Target: a bacterial rubredoxin-like domain-containing protein, possibly just one domain of it: MWYCRVCGLEYDYSPWGGDERTPDHSICECCGIEFGYEDHTISSTRNYRQQWLSAGSKWFDPKRRPNNWDVSSQLGQVPISYR

Starting nanobody, numbered sequentially along the chain: QVQLQESGGGLVQAGGSLRLSCAASGSTDGIYRMGWYRQAPGKEREFVAGINFNGITKYADSVKGRFTISRDNAKNTVYLQMNSLKPEDTAVYYCAVRDLDVIGPLHFGDDGYSYWGQGTQVTVSS

A model of the two together, with the target as the first chain:
Amino acid sequence: MWYCRVCGLEYDYSPWGGDERTPDHSICECCGIEFGYEDHTISSTRNYRQQWLSAGSKWFDPKRRPNNWDVSSQLGQVPISYR
Amino acid sequence: QVQLQESGGGLVQAGGSLRLSCAASGSTDGIYRMGWYRQAPGKEREFVAGINFNGITKYADSVKGRFTISRDNAKNTVYLQMNSLKPEDTAVYYCAVRDLDVIGPLHFGDDGYSYWGQGTQVTVSS
């Protein structure tokens, strides 16, 4: 399983490819980042997350949000190096 | 197709302010990210600021604290408020948009922007 570097949303494929260096430039349905753009560096990832959380952690595609969704639990899935 | 119309450039003294605008028209439903780049004579084009559909912003280190990007989704317009201007801010400023409905050359130095404006000159005198 793979996880969004910003919000920790689980994917059954790697948005950064098998080498973690080939982003697909799709949009994370939860936090709304473009894979390969806002999440390219650790500092850019943290900057986006801070703003996203401050704005209320809203889903980019609200219809995809699970019932009983908990942002704190999902953030625990963020890869350690991108926290 | 998206068309971009920039305005607000001009000549200003150091320490002054300008506000750039860029209005997008045409098939605008797919616009995700809007941004500003600049290019000074003899230099490579460089990122200035970006804002995505959710209003989340990113700035170049050289402009943090002085420039503010904003957008009006109803008007499909992005703004760049430039305060505390310095002579080194002198450049042609380009508006750009990332349109999710366009599959194009996303990887060759463009940060994935689909359309670009013609540019507006900003000149900061001492």
């Amino acid at each position: 399983m793979w996880y969004c570097r910003v919000c920790g949303l689980e994917y059954d494929y790697s948005p950064w490819g098998g080498d973690e260096r080939t982003p697909d430039h799709s949009i994370c349905e939860c936090c709304g980042i473009e894979f390969g753009y806002e999440d390219h560096t650790i500092s850019s990832t943290r900057n986006y997350r801070q703003q996203w959380l401050s704005a209320g952690s809203k889903w980019f595609d609200p219809k995809r949000r699970p019932n009983n969704w908990d942002v704190s639990s999902q953030l625990g899935q963020v890869p350690i190096s991108y926290r | 197709q998206v068309q971009l119309q920039e305005s607000g450039g001009g000549l200003v003294q150091a320490g002054g302010s300008l506000r750039l605008s860029c209005a997008a028209s045409g098939s605008t439903d797919g616009i995700y990210r809007m941004g500003w780049y600049r290019q000074a004579p003899g230099k490579e084009r460089e990122f200035v600021a970006g804002i995505n559909f959710n209003g989340i912003t990113k700035y170049a280190d050289s402009v943090k604290g002085r420039f503010t990007i904003s957008r009006d989704n109803a008007k499909n317009t992005v703004y760049l408020q430039m305060n505390s201007l310095k002579p080194e801010d002198t450049a042609v400023y380009y508006c750009a948009v990332r349109d999710l409905d366009v599959i194009g050359p996303l990887h060759f130095g463009d940060d994935g922007y689909s359309y670009w404006g013609q540019g507006t000159q900003v000149t900061v005198s001492s």

All structures and outcomes here are computed predictions, untested by experiment.

## Variant 1

Q: I56L: keep or toss, binding-wise?

A: Toss; predicted binding is worse than for the starting design. In the binder's CDR2, leucine nestles against the target's helical Y48, Q51 and W52, just as isoleucine does. Hydrogen bonds even appear elsewhere, so the contacts don't explain the decline.

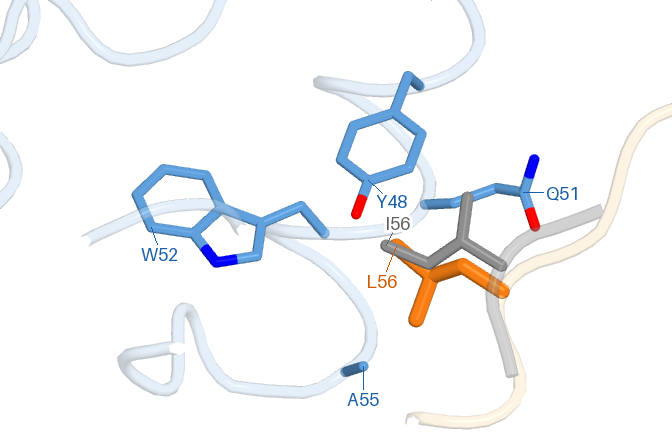
I56L beside the target's Y48, Q51 and W52, with the old side chain gray, the new one orange and target residues blue. The close-ups each come from a single predicted structure, whose polar contacts are dashed; the text goes by what most predictions agree on, which may be fewer bonds.

## Variant 2

Q: Does R33V confer improved recognition of the target?

A: No, predicted recognition worsens sharply. The binder's R33, in CDR1, forms salt bridges with the target's E34 and E38 and rests against its Y37. With valine, no reliable complex emerges, probably because a short, neutral side chain cannot pair with those acids.

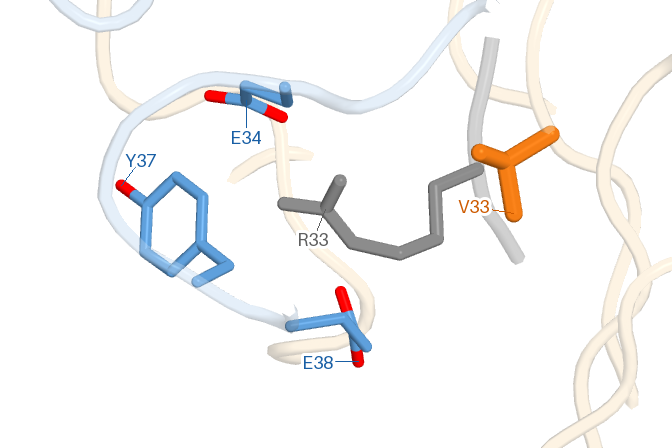
R33V with the target's E34, Y37 and E38.

## Variant 3

Q: Do R33Y, G55Q and R98T together affect how the binder binds?

A: They seem to: predicted binding is far weaker, and the binder's placement becomes uncertain. Both arginines, including R98 in CDR3, pair with the target's E34, while the binder's G55 only grazes the target's Q51. Losing positive charge is a plausible cause, though the edits aren't separated.

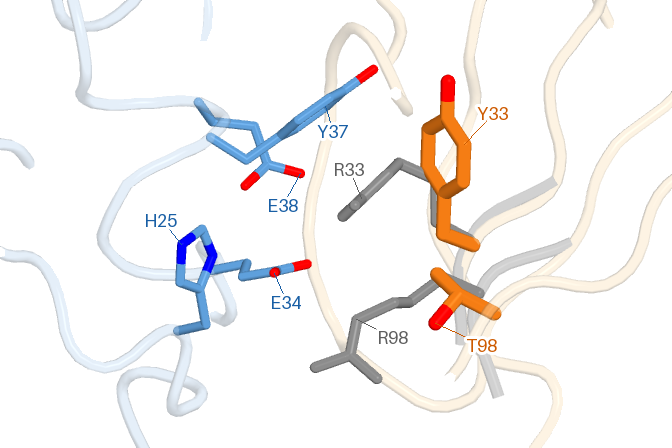
R33Y and R98T laid onto the earlier pose, near the target's E34, Y37 and E38.

## Variant 4

Q: I56H, T57N and Y113W: keep or toss?

A: Toss; modelled binding worsens, with no dependable pose. Polar histidine replaces the binder's hydrophobic contact with the target's helix. Also changed are the binder's T57, which hydrogen-bonds to the target's N47 and Q51, and its Y113, whose hydroxyl bonds to the target's Y37. Any of these could be responsible.

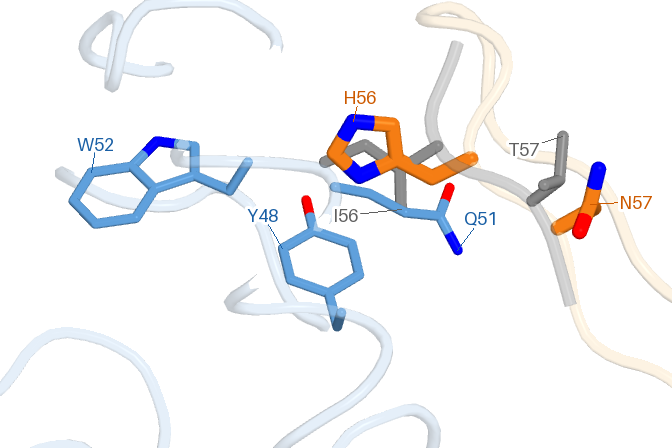
I56H and T57N by the target's Y48, Q51 and W52.

## Variant 5

Q: Does G104P improve recognition of the target?

A: Yes, predicted recognition improves, making this the best design so far. Glycine has no steady contact here, while proline brushes the target's H25 and may stiffen CDR3. The binder's N52 also switches its hydrogen bond from the target's Y48 to E38.

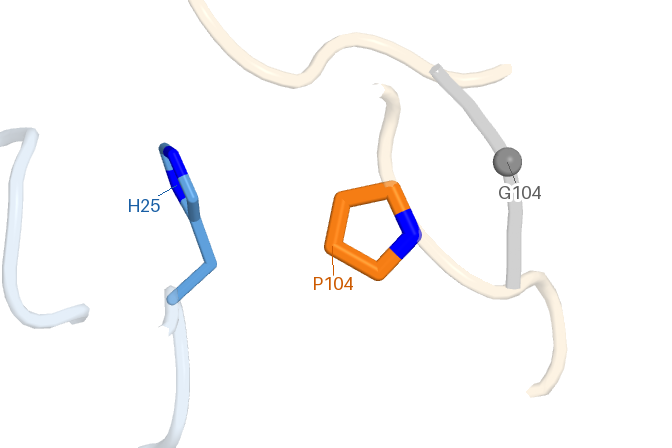
G104P near the target's H25, with the old binder laid onto the new pose.

## Variant 6

Q: Can you tell me whether K58Y, V102L and D110E affect binding?

A: They seem to: predicted binding improves, and all are carried forward. In CDR2, lysine only skims the target's Y37, S44 and N47, whereas tyrosine lies against the target's E38 and hydrogen-bonds to it. Neither new CDR3 residue makes steady contact. Tyrosine is the likeliest contributor, but it isn't tested alone here.

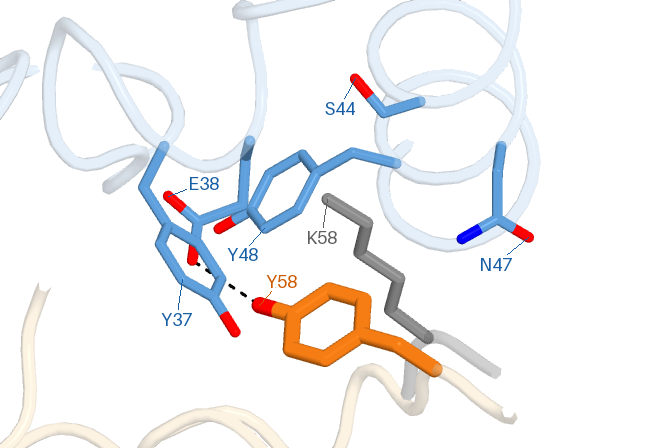
K58Y among the target's Y37, E38, S44, N47 and Y48.

## Variant 7

Q: Y32R, N52G and I56Y: keep or toss?

A: Toss; computed binding falls far below the best design so far, and no convincing complex forms. The binder's Y32 covers the target's I27 and E34 and hydrogen-bonds to the backbone of that strand. Glycine removes the binder's N52 bond to the target's E38, and tyrosine may crowd the helix at binder position 56. The effects can't be separated.

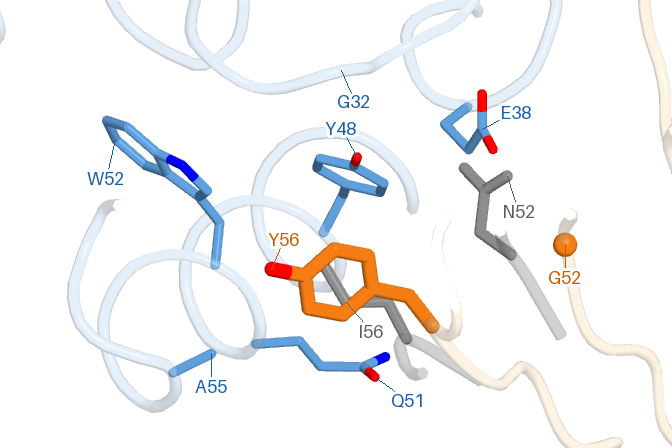
I56Y and N52G with the target's E38, Y48, Q51 and W52.

## Variant 8

Q: Does I56L improve recognition when made on the best design so far?

A: No, predicted recognition worsens greatly. Leucine again touches the target's Y48, Q51 and W52. Despite a new bond to the target's H25 backbone, the binder loses hydrogen bonds from N54 to the target's Y48 and from T57 to the target's N47, plus Y32's packing against the target's E34. Isoleucine's branching may seat CDR2 better.

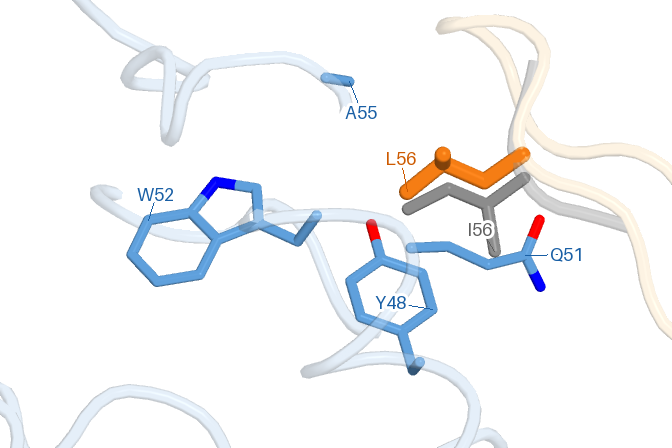
I56L against the target's Y48, Q51, W52 and A55.

## Variant 9

Q: Do R98D, D111N and Y113W change how the binder binds?

A: They seem to: expected binding weakens drastically, leaving the pose unresolved. The binder's R98 forms a salt bridge with the target's E34, which aspartate would likely repel. The other edited residues only graze the target's Y37 beforehand, so charge reversal is the leading suspect, though not isolated.

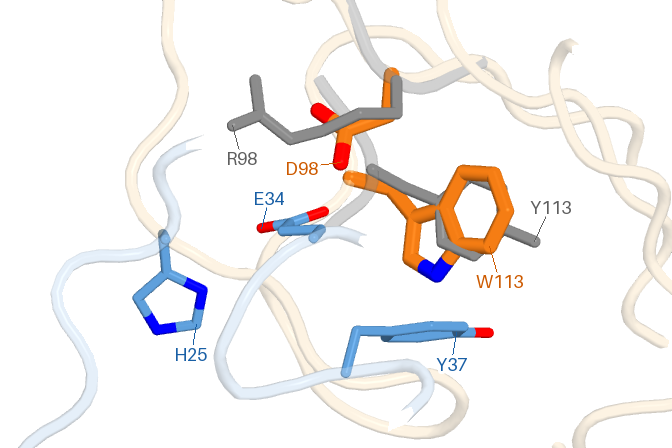
R98D and Y113W laid onto the earlier pose, near the target's H25, E34 and Y37.

## Variant 10

Q: N52D: keep or toss, binding-wise?

A: Toss; predicted binding is much worse, without a trustworthy pose. The binder's asparagine donates a hydrogen bond to the target's E38. Aspartate is similar in size but normally cannot donate that bond, and it probably repels the glutamate.

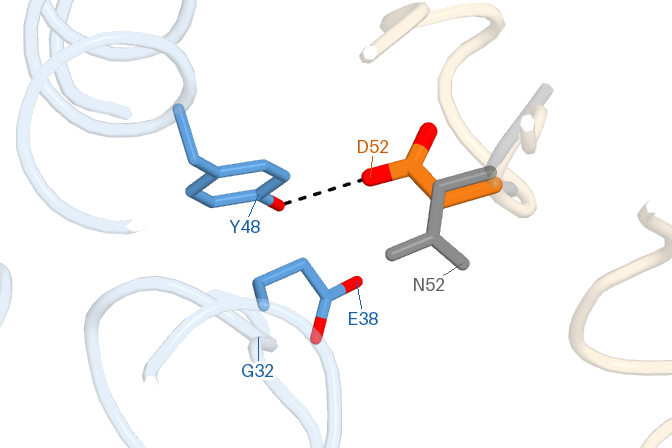
N52D with the target's G32, E38 and Y48.

## Variant 11

Q: Do D101R, I103P and E110N confer improved recognition?

A: Yes, modelled recognition improves, giving a new best design so far. None of these CDR3 positions steadily touches the target before or after, so contacts offer no explanation. Less negative charge may suit this acidic site, or proline may steady the loop.

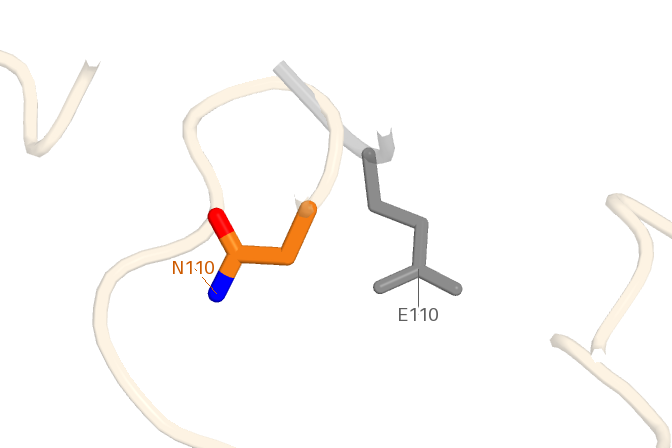
E110N, with no target residue near enough to draw.

## Variant 12

Q: Can you tell me whether Y58L affects binding?

A: It seems to: predicted binding weakens. The binder's tyrosine hydrogen-bonds to the target's E38 and packs against its E38 and Y48. Leucine, lacking both ring and hydroxyl, merely brushes the target's Y37, S44 and N47. The binder's N52 also abandons the target's E38 for Y48.

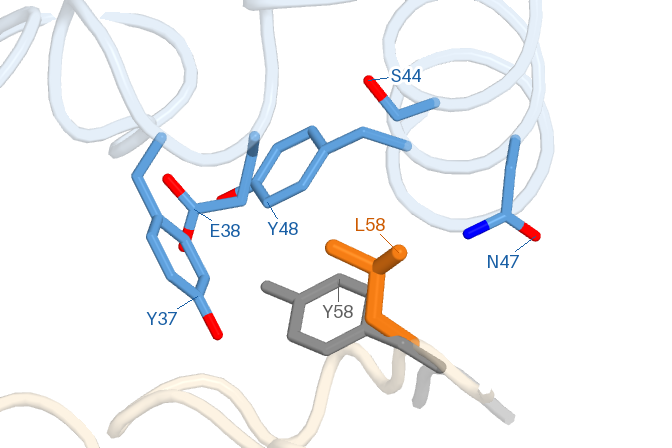
Y58L among the target's Y37, E38, S44, N47 and Y48.

## Variant 13

Q: R33I: keep or toss?

A: Toss; computed binding drops steeply, and the binder finds no clear placement. Isoleucine, like valine, cannot replace arginine's salt bridges to the target's E34 and E38. This position apparently needs charge and reach.

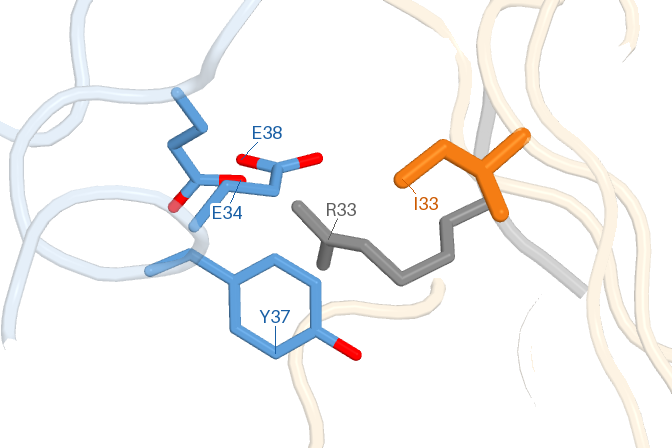
R33I with the target's E34, Y37 and E38.

## Variant 14

Q: Does Y58M improve recognition of the target?

A: No, predicted recognition worsens. Methionine packs against the target's Y37 and E38 but lacks tyrosine's hydrogen bond to E38 and its contact with the target's Y48. The binder's N52 again shifts away from the target's E38. Hydrophobic packing alone seems insufficient here.

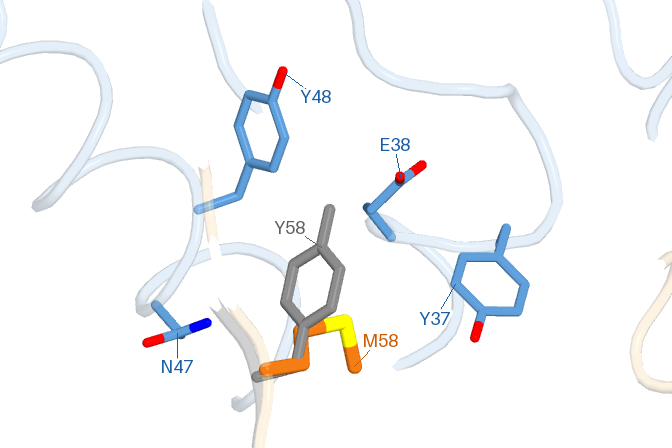
Y58M beside the target's Y37, E38, N47 and Y48.

## Variant 15

Q: Does P105N affect how the binder binds?

A: It seems to: predicted binding improves, so this becomes the best design so far. Neither residue holds a lasting contact with the target, leaving the gain unexplained. Asparagine may let CDR3 adopt a more suitable shape.

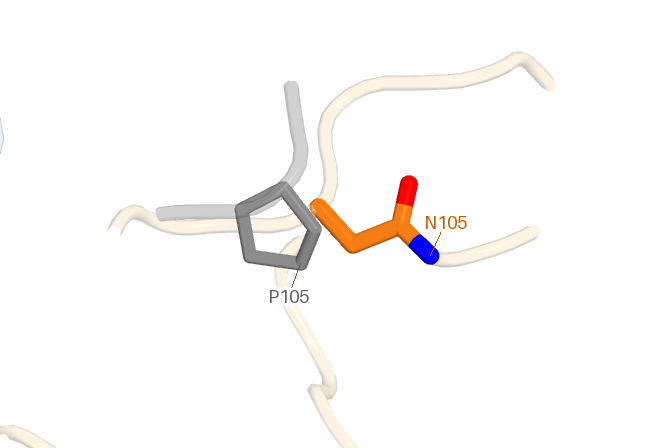
P105N, with no target residue close enough to show.

## Variant 16

Q: F53Y, T57I and Y113F: keep or toss?

A: Toss; modelled binding worsens greatly. Tyrosine at binder position 53 loses phenylalanine's packing against the target's G32 and F60. Isoleucine at 57 keeps the backbone bond to the target's Q51 but not to N47. Phenylalanine at 113 lacks the hydroxyl that bonds to the target's Y37. Each loss could contribute.

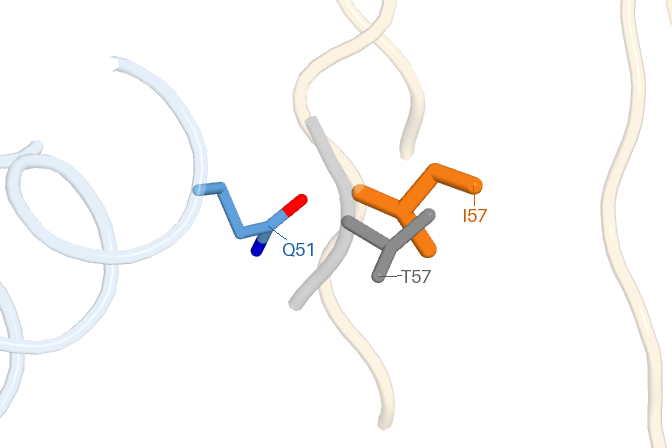
T57I next to the target's Q51.

## What this target wants

The best design overall is variant 15, predicted to bind far better than the start. It carries K58Y, D101R, V102L, I103P, G104P, P105N and D110N (by way of glutamate).

Final sequence: QVQLQESGGGLVQAGGSLRLSCAASGSTDGIYRMGWYRQAPGKEREFVAGINFNGITYYADSVKGRFTISRDNAKNTVYLQMNSLKPEDTAVYYCAVRDLRLPPNLHFGNDGYSYWGQGTQVTVSS

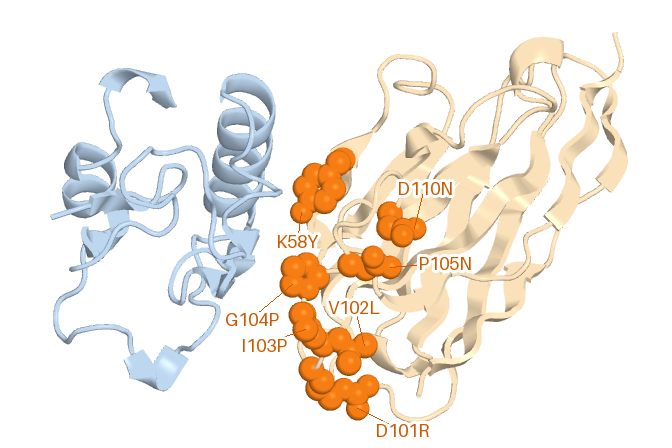
The final complex, with the target pale blue, the binder pale orange and side chains that differ from the start as orange spheres.

The predictions favor meeting the target's acidic E34 and E38 with positive charges and hydrogen-bond donors: the binder's R33, N52 and Y58, and probably R98. Against the target's helical Y48, Q51 and W52, they prefer isoleucine at binder position 56, flanked by hydrogen bonds from the binder's N54 and T57 backbone.

Other contacts in the favored design are less directly tested. The binder's Y32 and L100 cover the target's I27, its F53 meets the target's G32 and F60, and its Y113 bonds to the target's Y37. The binder's P104 and L106 lie against the target's H25, and nearby CDR3 positions can help without touching the target.

The predictions disfavor an acid facing the target's glutamates, short hydrophobic residues at binder position 33, leucine at 56, and leucine or methionine in place of the binder's Y58.